Client: A tyrosine on a helix stands out at the site I want to bind on the addiction module toxin RelE from Acidobacteriota.

The target is: MPPPLKPVIWLGDSLRELKTFPAAVQDEMGFAIYLAQCRQKHVSAKPLKGLGAGVLEVVSDHRAGTFRAVYTVRFADRVYVLHAFQKKSETGVATPKADIDLIAQRLKQAAALNAQKG

My starting nanobody is: QVQLVESGGGSVQAGGSLRLSCAASGNLRSGDALGWFRQAPGKEREGVAALVIRVGSTYYADSVKGRFTVSLDNAKNTVYLQMNSLKPEDTALYYCAAAKWFWGADIFDPESYEYWGQGTQVTVSA

In silico complex, binder last:
């Protein structure tokens, strides 16, 4: 029998933001998170550099822009969704500093929440 | 909008079998989950079995593992619950439910499901 699904904790407004994306983007990002709940990895998920092991990013290209979701796989019993956002073409190649800073802040929150679970 | 219609309930003696059907009308998408819940008198509604459409993965409550099987017939938009080796404690009103955009939800939390059938009674006598 497969192990139970890891619970998902959506930090900040990440769920609300993800639900604003086009339906096809929502479905692929949701599926990536579901695979993380199953202790598996989506084919498009890649490590997000600079934040330690077990932080993944999924990128979904759409005609409205590029969408990203960042979530954890480092914690044994939970998946934390840290951020979901759209990178519009006018912002160039690099991820905006505000999004990077928010991801780092929420990773610290996830670690604190995970340490407090009983 | 999804509508769910259950059928197949009835009375059976312990050790018997029943097969519940739930016909779904409307669009079921790969991100949806389909679940069977039950509620016995004086008890809270509990998850019994569930299926995630995109991958066909199935999940069962511990109390029914090895006895119940959930399946989906995509051509008929119908989910089934095969219930074998029935026990008196399986007596309950059984509901079919659908969760539109399941991702990240608890598959056995009734609050994750938006659409519900009216229920079909299963009674198992000793």
């Amino acid at each position: 029998m497969p192990p139970p699904l890891k619970p998902v904790i959506w930090l900040g407004d990440s769920l609300r933001e993800l639900k604003t994306f086009p339906a096809a983007v929502q479905d692929e990002m949701g599926f990536a998170i579901y695979l993380a709940q199953c202790r598996q990895k989506h084919v498009s998920a890649k490590p997000l550099k600079g934040l330690g092991a077990g932080v993944l990013e999924v990128v979904s290209d759409h005609r409205a822009g590029t969408f990203r979701a960042v979530y954890t796989v480092r914690f044994a019993d939970r998946v934390y969704v840290l951020h979901a956002f759209q990178k519009k073409s006018e912002t160039g190649v690099a991820t905006p500093k505000a999004d990077i800073d928010l991801i780092a802040q929420r990773l610290k929150q996830a670690a604190a929440l995970n340490a407090q679970k009983g | 909008q999804v509508q769910l219609v259950e059928s197949g309930g009835g009375s059976v003696q312990a050790g018997g079998s029943l097969r519940l059907s739930c016909a779904a009308s409307g669009n079921l998408r790969s991100g949806d989950a389909l679940g069977w819940f039950r509620q016995a008198p004086g008890k809270e509604r509990e998850g019994v079995a569930a299926l995630v459409i995109r991958v066909g993965s199935t999940y069962y409550a511990d109390s029914v593992k090895g006895r119940f099987t959930v399946s989906l017939d995509n051509a008929k938009n119908t989910v089934y619950l095969q219930m074998n080796s029935l026990k008196p404690e399986d007596t309950a009103l059984y509901y079919c439910a659908a969760a539109k955009w399941f991702w990240g939800a608890d598959i056995f939390d009734p609050e994750s499901y938006e659409y519900w059938g009216q229920g079909t009674q299963v009674t198992v006598s000793a």

How do they meet?

Consultant: Every structure and binding effect here is a prediction from modeling, and none is measured. Numbering runs sequentially along each chain, with no antibody scheme. Your tyrosine is target Y34. Binder V52 and V55 in CDR2 and W103 in CDR3 lie against it, while S57 and Y59 hydrogen bond to it. Binder R29 and R54 form salt bridges with target D27 and E28, respectively.

Client: What is the expected outcome of the first trial, Y59F/W103F?

Consultant: Binding is likely impaired relative to the start. Binder Y59 originally touches target L5 as well as bonding to Y34, and binder W103 covers target G30 and Y34. The variant has no reliable pose. Phenylalanine removes the hydroxyl at 59 and shrinks the ring at 103, and either could matter.

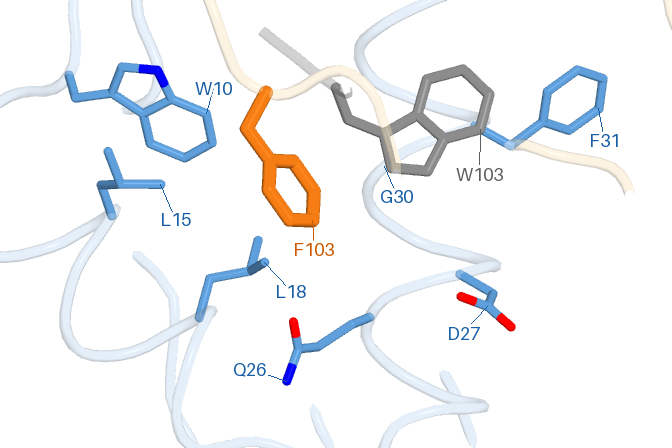
Binder W103F is shown near target W10, L15, L18 and G30, with the old side chain gray, the new one orange and target residues blue. Each close-up shows one of several predicted models, with close polar atoms joined by dashes; the text counts only contacts that most of the models share.

Client: Is G31N/A105G a stronger or weaker binder than the start?

Consultant: Stronger, by prediction, so it becomes the best design so far. Binder position 31 in CDR1 has no steady contact before or after. In CDR3, A105 has none either, but G105 grazes target Q37, and binder W103 gains contact with target D27. Glycine may let the loop settle differently, though neither mutation is isolated.

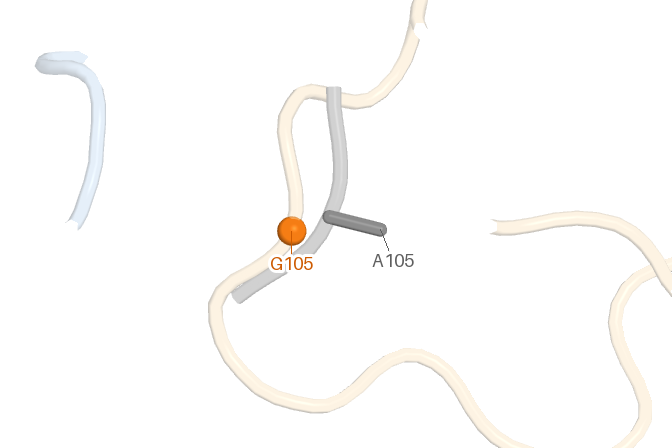
Binder A105G is shown, with no target residue close enough to draw.

Client: Should I prioritize adding R54K/G105N?

Consultant: No, predicted binding falls sharply. In the best design so far, binder R54 rests on target F31, and binder G105 just reaches target Q37. The variant cannot be placed with confidence. Lysine lacks the flat guanidinium group that suits an aromatic neighbor, and asparagine may crowd the loop.

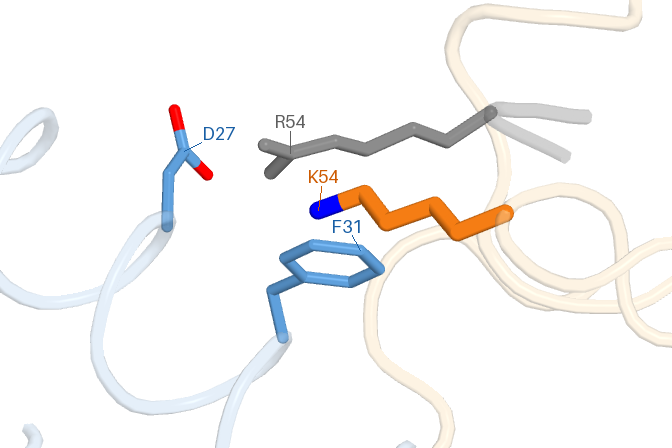
Binder R54K is shown with target D27 and F31.

Client: What should I expect from V55L/W101H/G104M?

Consultant: Binding is likely much impaired. Beforehand, binder V55 sits against target F31 and Y34, binder W101 meets target Q26, and binder G104 skims target V8, W10, I33 and Q37. No dependable pose emerges afterward. Methionine may not fit where glycine lies so near the surface, but the other mutations could contribute.

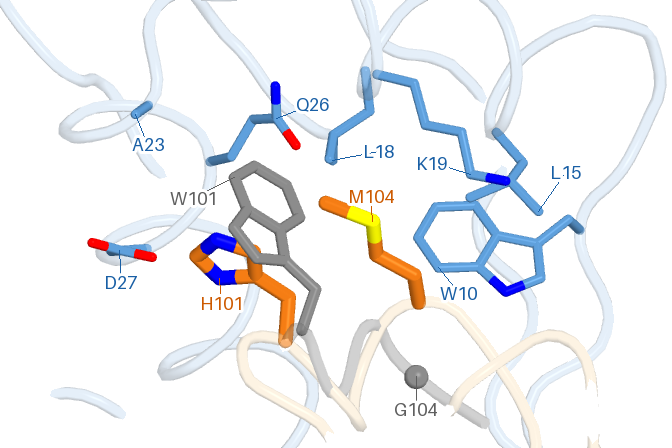
Binder W101H/G104M is shown with target W10, L18, Q26 and D27.

Client: Does V52P/V55L/Y59N make a stronger binder or a weaker one?

Consultant: A far weaker one is predicted. All three original CDR2 residues contact target Y34, and their replacements have no trustworthy placement. Proline restricts the backbone, leucine adds bulk and asparagine removes an aromatic ring, so together they plausibly disturb the fit around that tyrosine.

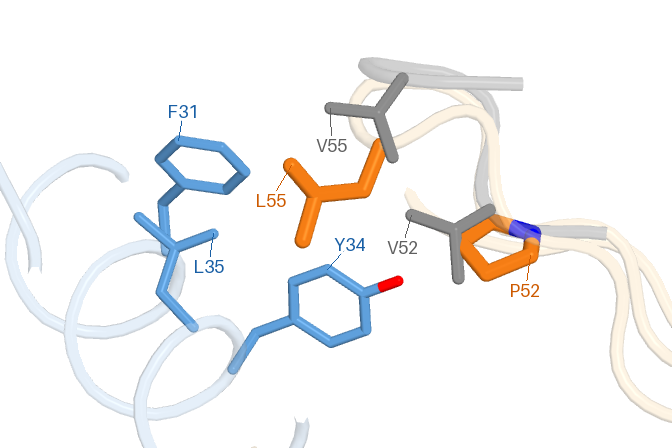
Binder V52P/V55L is laid onto the earlier design's pose beside target F31, Y34 and L35.

Client: Is R54Q/I107H worth prioritizing?

Consultant: No, expected binding drops steeply. Binder R54 leans on target F31, and I107 in CDR3 on target L5. Glutamine removes a charge, while histidine puts a polar ring at a hydrophobic contact. With the variant's pose uncertain, either explanation remains open.

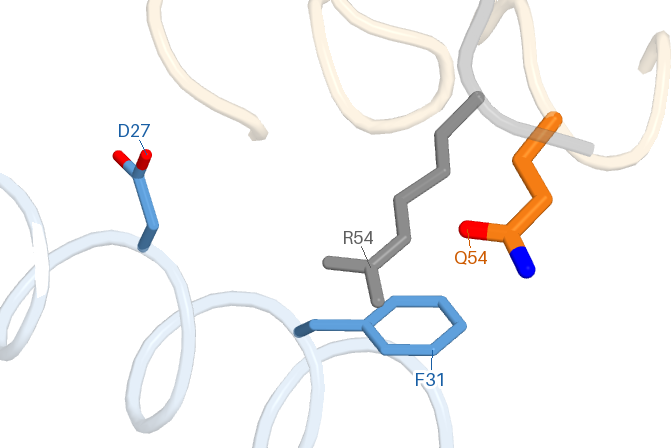
Binder R54Q is shown with target D27 and F31.

Client: How is F102N/I107V expected to fare?

Consultant: Likely much worse than the best design so far. Binder F102 lies against target Y34, and binder I107 against target L5, but the new contacts cannot be assigned. Exchanging an aromatic ring for a small amide is more drastic than trimming isoleucine, so I suspect F102N, without proof.

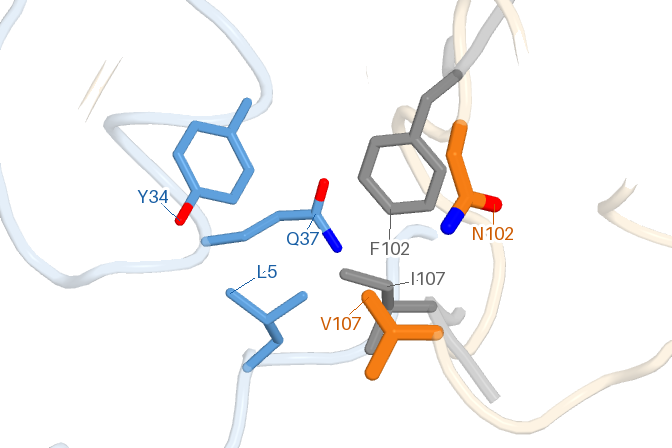
Binder F102N/I107V is shown with target L5, Y34 and Q37.

Client: Which describes W101P/F102Y, stronger or weaker?

Consultant: Much weaker in the prediction, so G31N/A105G remains the base. Binder W101 and F102 touch target Q26 and Y34, respectively, and the variant finds no convincing pose. Proline could distort CDR3, or the added hydroxyl could be poorly accommodated.

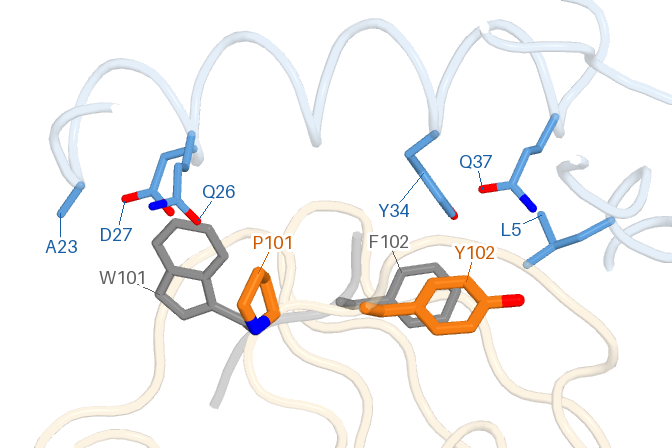
Binder W101P/F102Y is shown with target Q26, D27, Y34 and Q37.

Client: Should S57N be a priority?

Consultant: Yes, predicted binding rises, and the mutation is carried forward. Binder S57 only brushes target Y34 in the best design so far, whereas N57 hydrogen bonds to it. The longer amide probably bridges the gap better. Binder W103 also shifts from target D27 and G30 toward W10, L15 and K19, so the gain belongs to S57N but may involve more than its own bond.

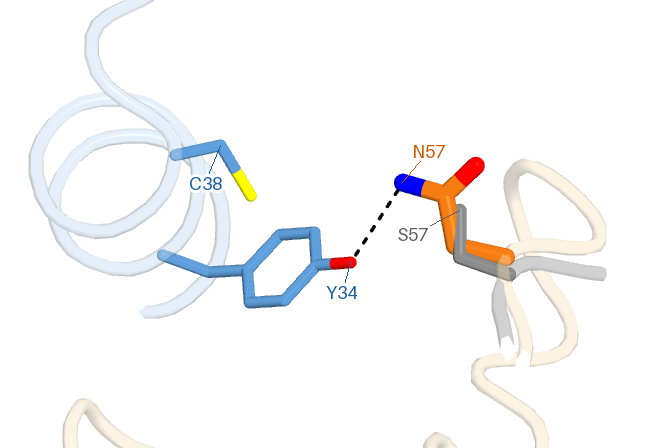
Binder S57N is shown with target Y34 and C38.

Client: What is the outlook for W101R/W103L on that design?

Consultant: Binding is likely improved, and both mutations stay. Binder W101 has no steady contact by this stage, while R101 lies along target A23 and Q26 and forms a salt bridge with D27. Arginine offers both a long chain for packing and a complementary charge. Binder L103 keeps the tryptophan's contacts with target L18, K19 and Q26, giving up W10 and L15. The backbone of binder G105 also gains a hydrogen bond to target Q37. The credit goes to the pair.

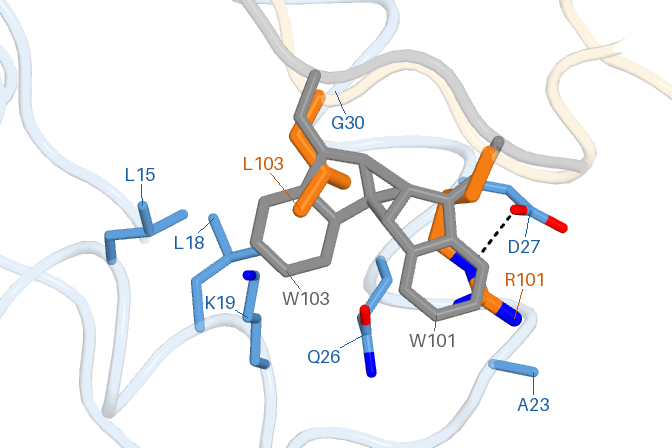
Binder W101R/W103L is shown with target L18, K19, A23, Q26 and D27.

Client: Is L103D/G104S stronger or weaker than that?

Consultant: Far weaker, as modeled. Binder L103 nestles against target L18, K19 and Q26, and binder G104 lightly touches target V8, G30, I33 and Q37. The variant's placement is unresolved. Aspartate may be costly to bury beside a leucine, and serine may take away room or flexibility that glycine provides.

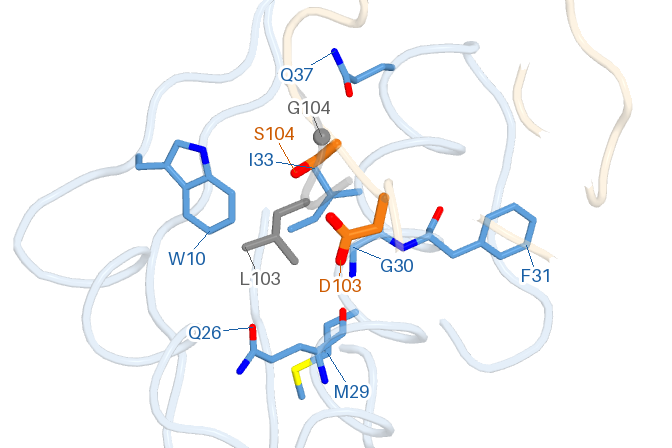
Binder L103D/G104S is laid onto the earlier design's pose near target W10, Q26, G30, I33 and Q37.

Client: Would you prioritize R54Q/N57H?

Consultant: No, computed binding falls. Binder Q54 still touches target F31 but loses the arginine's salt bridge with E28. Binder H57 keeps a hydrogen bond to target Y34 and adds packing against it and P2, while binder L103 picks up target L15. The lost charge pair may outweigh these additions, although the trial does not separate the mutations.

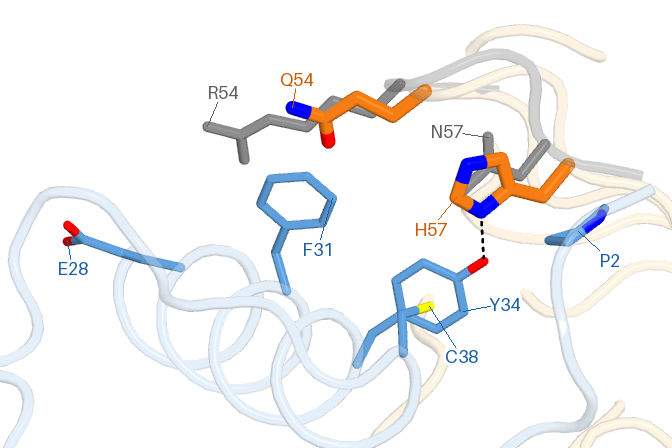
Binder R54Q/N57H is shown with target P2, E28, F31 and Y34.

Client: What outcome do you expect for D32K/R101Y/L103S?

Consultant: Binding is likely much impaired. In CDR1, D32K replaces a like-charge encounter with target D27 by a salt bridge. However, binder Y101 retains only target A23, losing Q26 and the bridge to D27. Binder S103 merely grazes target W10 and L15 in place of leucine's packing, and the bond from binder G105 to target Q37 disappears. The CDR3 losses seem to overwhelm a sensible charge swap.

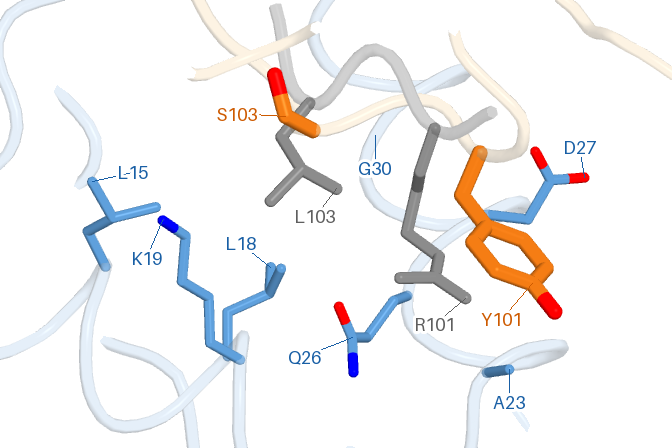
Binder R101Y/L103S is shown with target L15, L18, A23, Q26 and D27.

Client: Does V55D bind more strongly or more weakly?

Consultant: Neither; it is predicted to bind about equally and is not kept. Binder V55 contacts target F31 and Y34, whereas D55 leaves F31, stays against Y34 and hydrogen bonds to it. Meanwhile binder R54 loses its bridge to target E28, and binder N57 its bond to target Y34. The gain and losses apparently cancel.

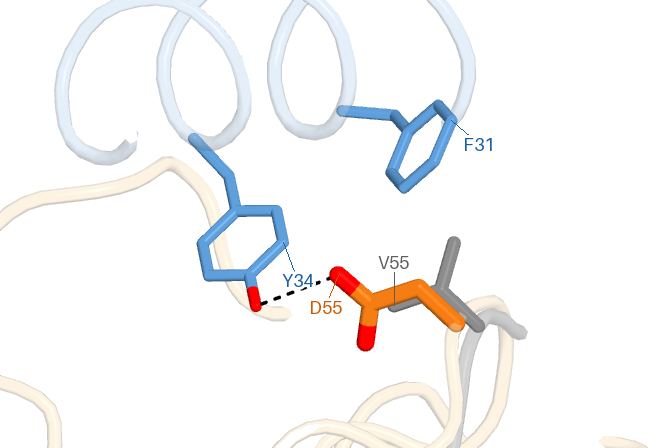
Binder V55D is shown with target F31 and Y34.

Client: Should I prioritize S30R/A99I/I107V?

Consultant: Yes, predicted binding rises, and all three are kept. Binder S30 has no steady contact, but R30 forms a salt bridge with target E28. Nearby in CDR1, R29 regains its bridge to target D27, N31 touches that aspartate and bonds to its backbone, and binder D32 no longer sits close to its charge. Binder position 99 makes no steady contact either way, and V107 preserves the contact with target L5. Better charge pairing by CDR1 is a plausible cause, though no mutation is isolated.

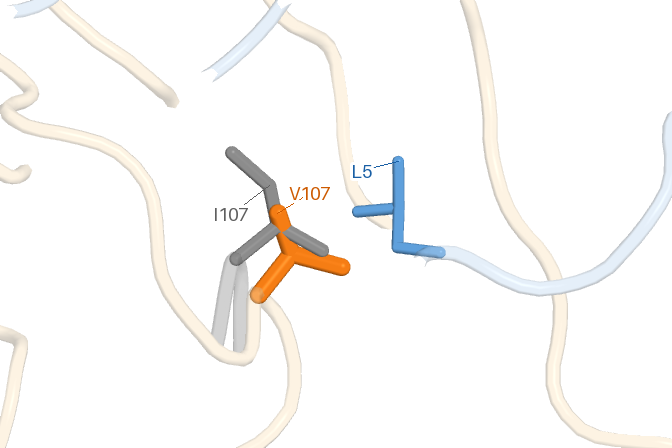
Binder I107V is shown with target L5.

Client: Which design is best overall?

Consultant: The one carrying S30R/G31N/S57N/A99I/W101R/W103L/A105G/I107V. It is predicted to bind far better than the start, with a confidently modeled interface.

Its sequence is: QVQLVESGGGSVQAGGSLRLSCAASGNLRRNDALGWFRQAPGKEREGVAALVIRVGNTYYADSVKGRFTVSLDNAKNTVYLQMNSLKPEDTALYYCAAIKRFLGGDVFDPESYEYWGQGTQVTVSA

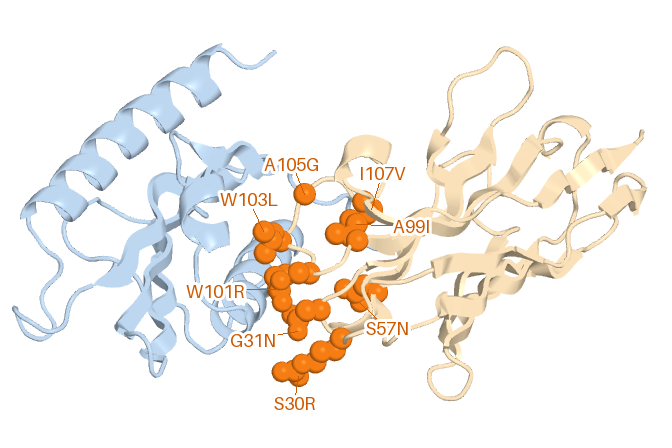
The whole final complex is shown with the target pale blue, the binder pale orange and side chains that differ from the start as orange spheres.

Client: What does this target want from a binder?

Consultant: The predictions favor surrounding target Y34 with nonpolar and aromatic side chains, here binder V52, V55, Y59 and F102, plus hydrogen bonds from N57 and Y59. They also favor positive charge facing the target's acidic pair, with binder R29 and R101 at D27, and binder R30 and R54 at E28.

In CDR3, they favor a hydrophobic residue at 103 against target L18 and K19, where leucine suffices, and an aliphatic one at 107 against target L5. Glycines at 104 and 105 appear to let the loop approach closely enough for a backbone bond to target Q37.

The predictions discourage replacing binder R54, putting small polar residues at 102 or 103, enlarging those glycines, or introducing proline at 52 or 101. Those warnings come from combined mutations, so each is tentative: I107V appears in both a much weaker predicted binder and the best one. Judge any new bond by what the rest of the interface gives up, as V55D shows.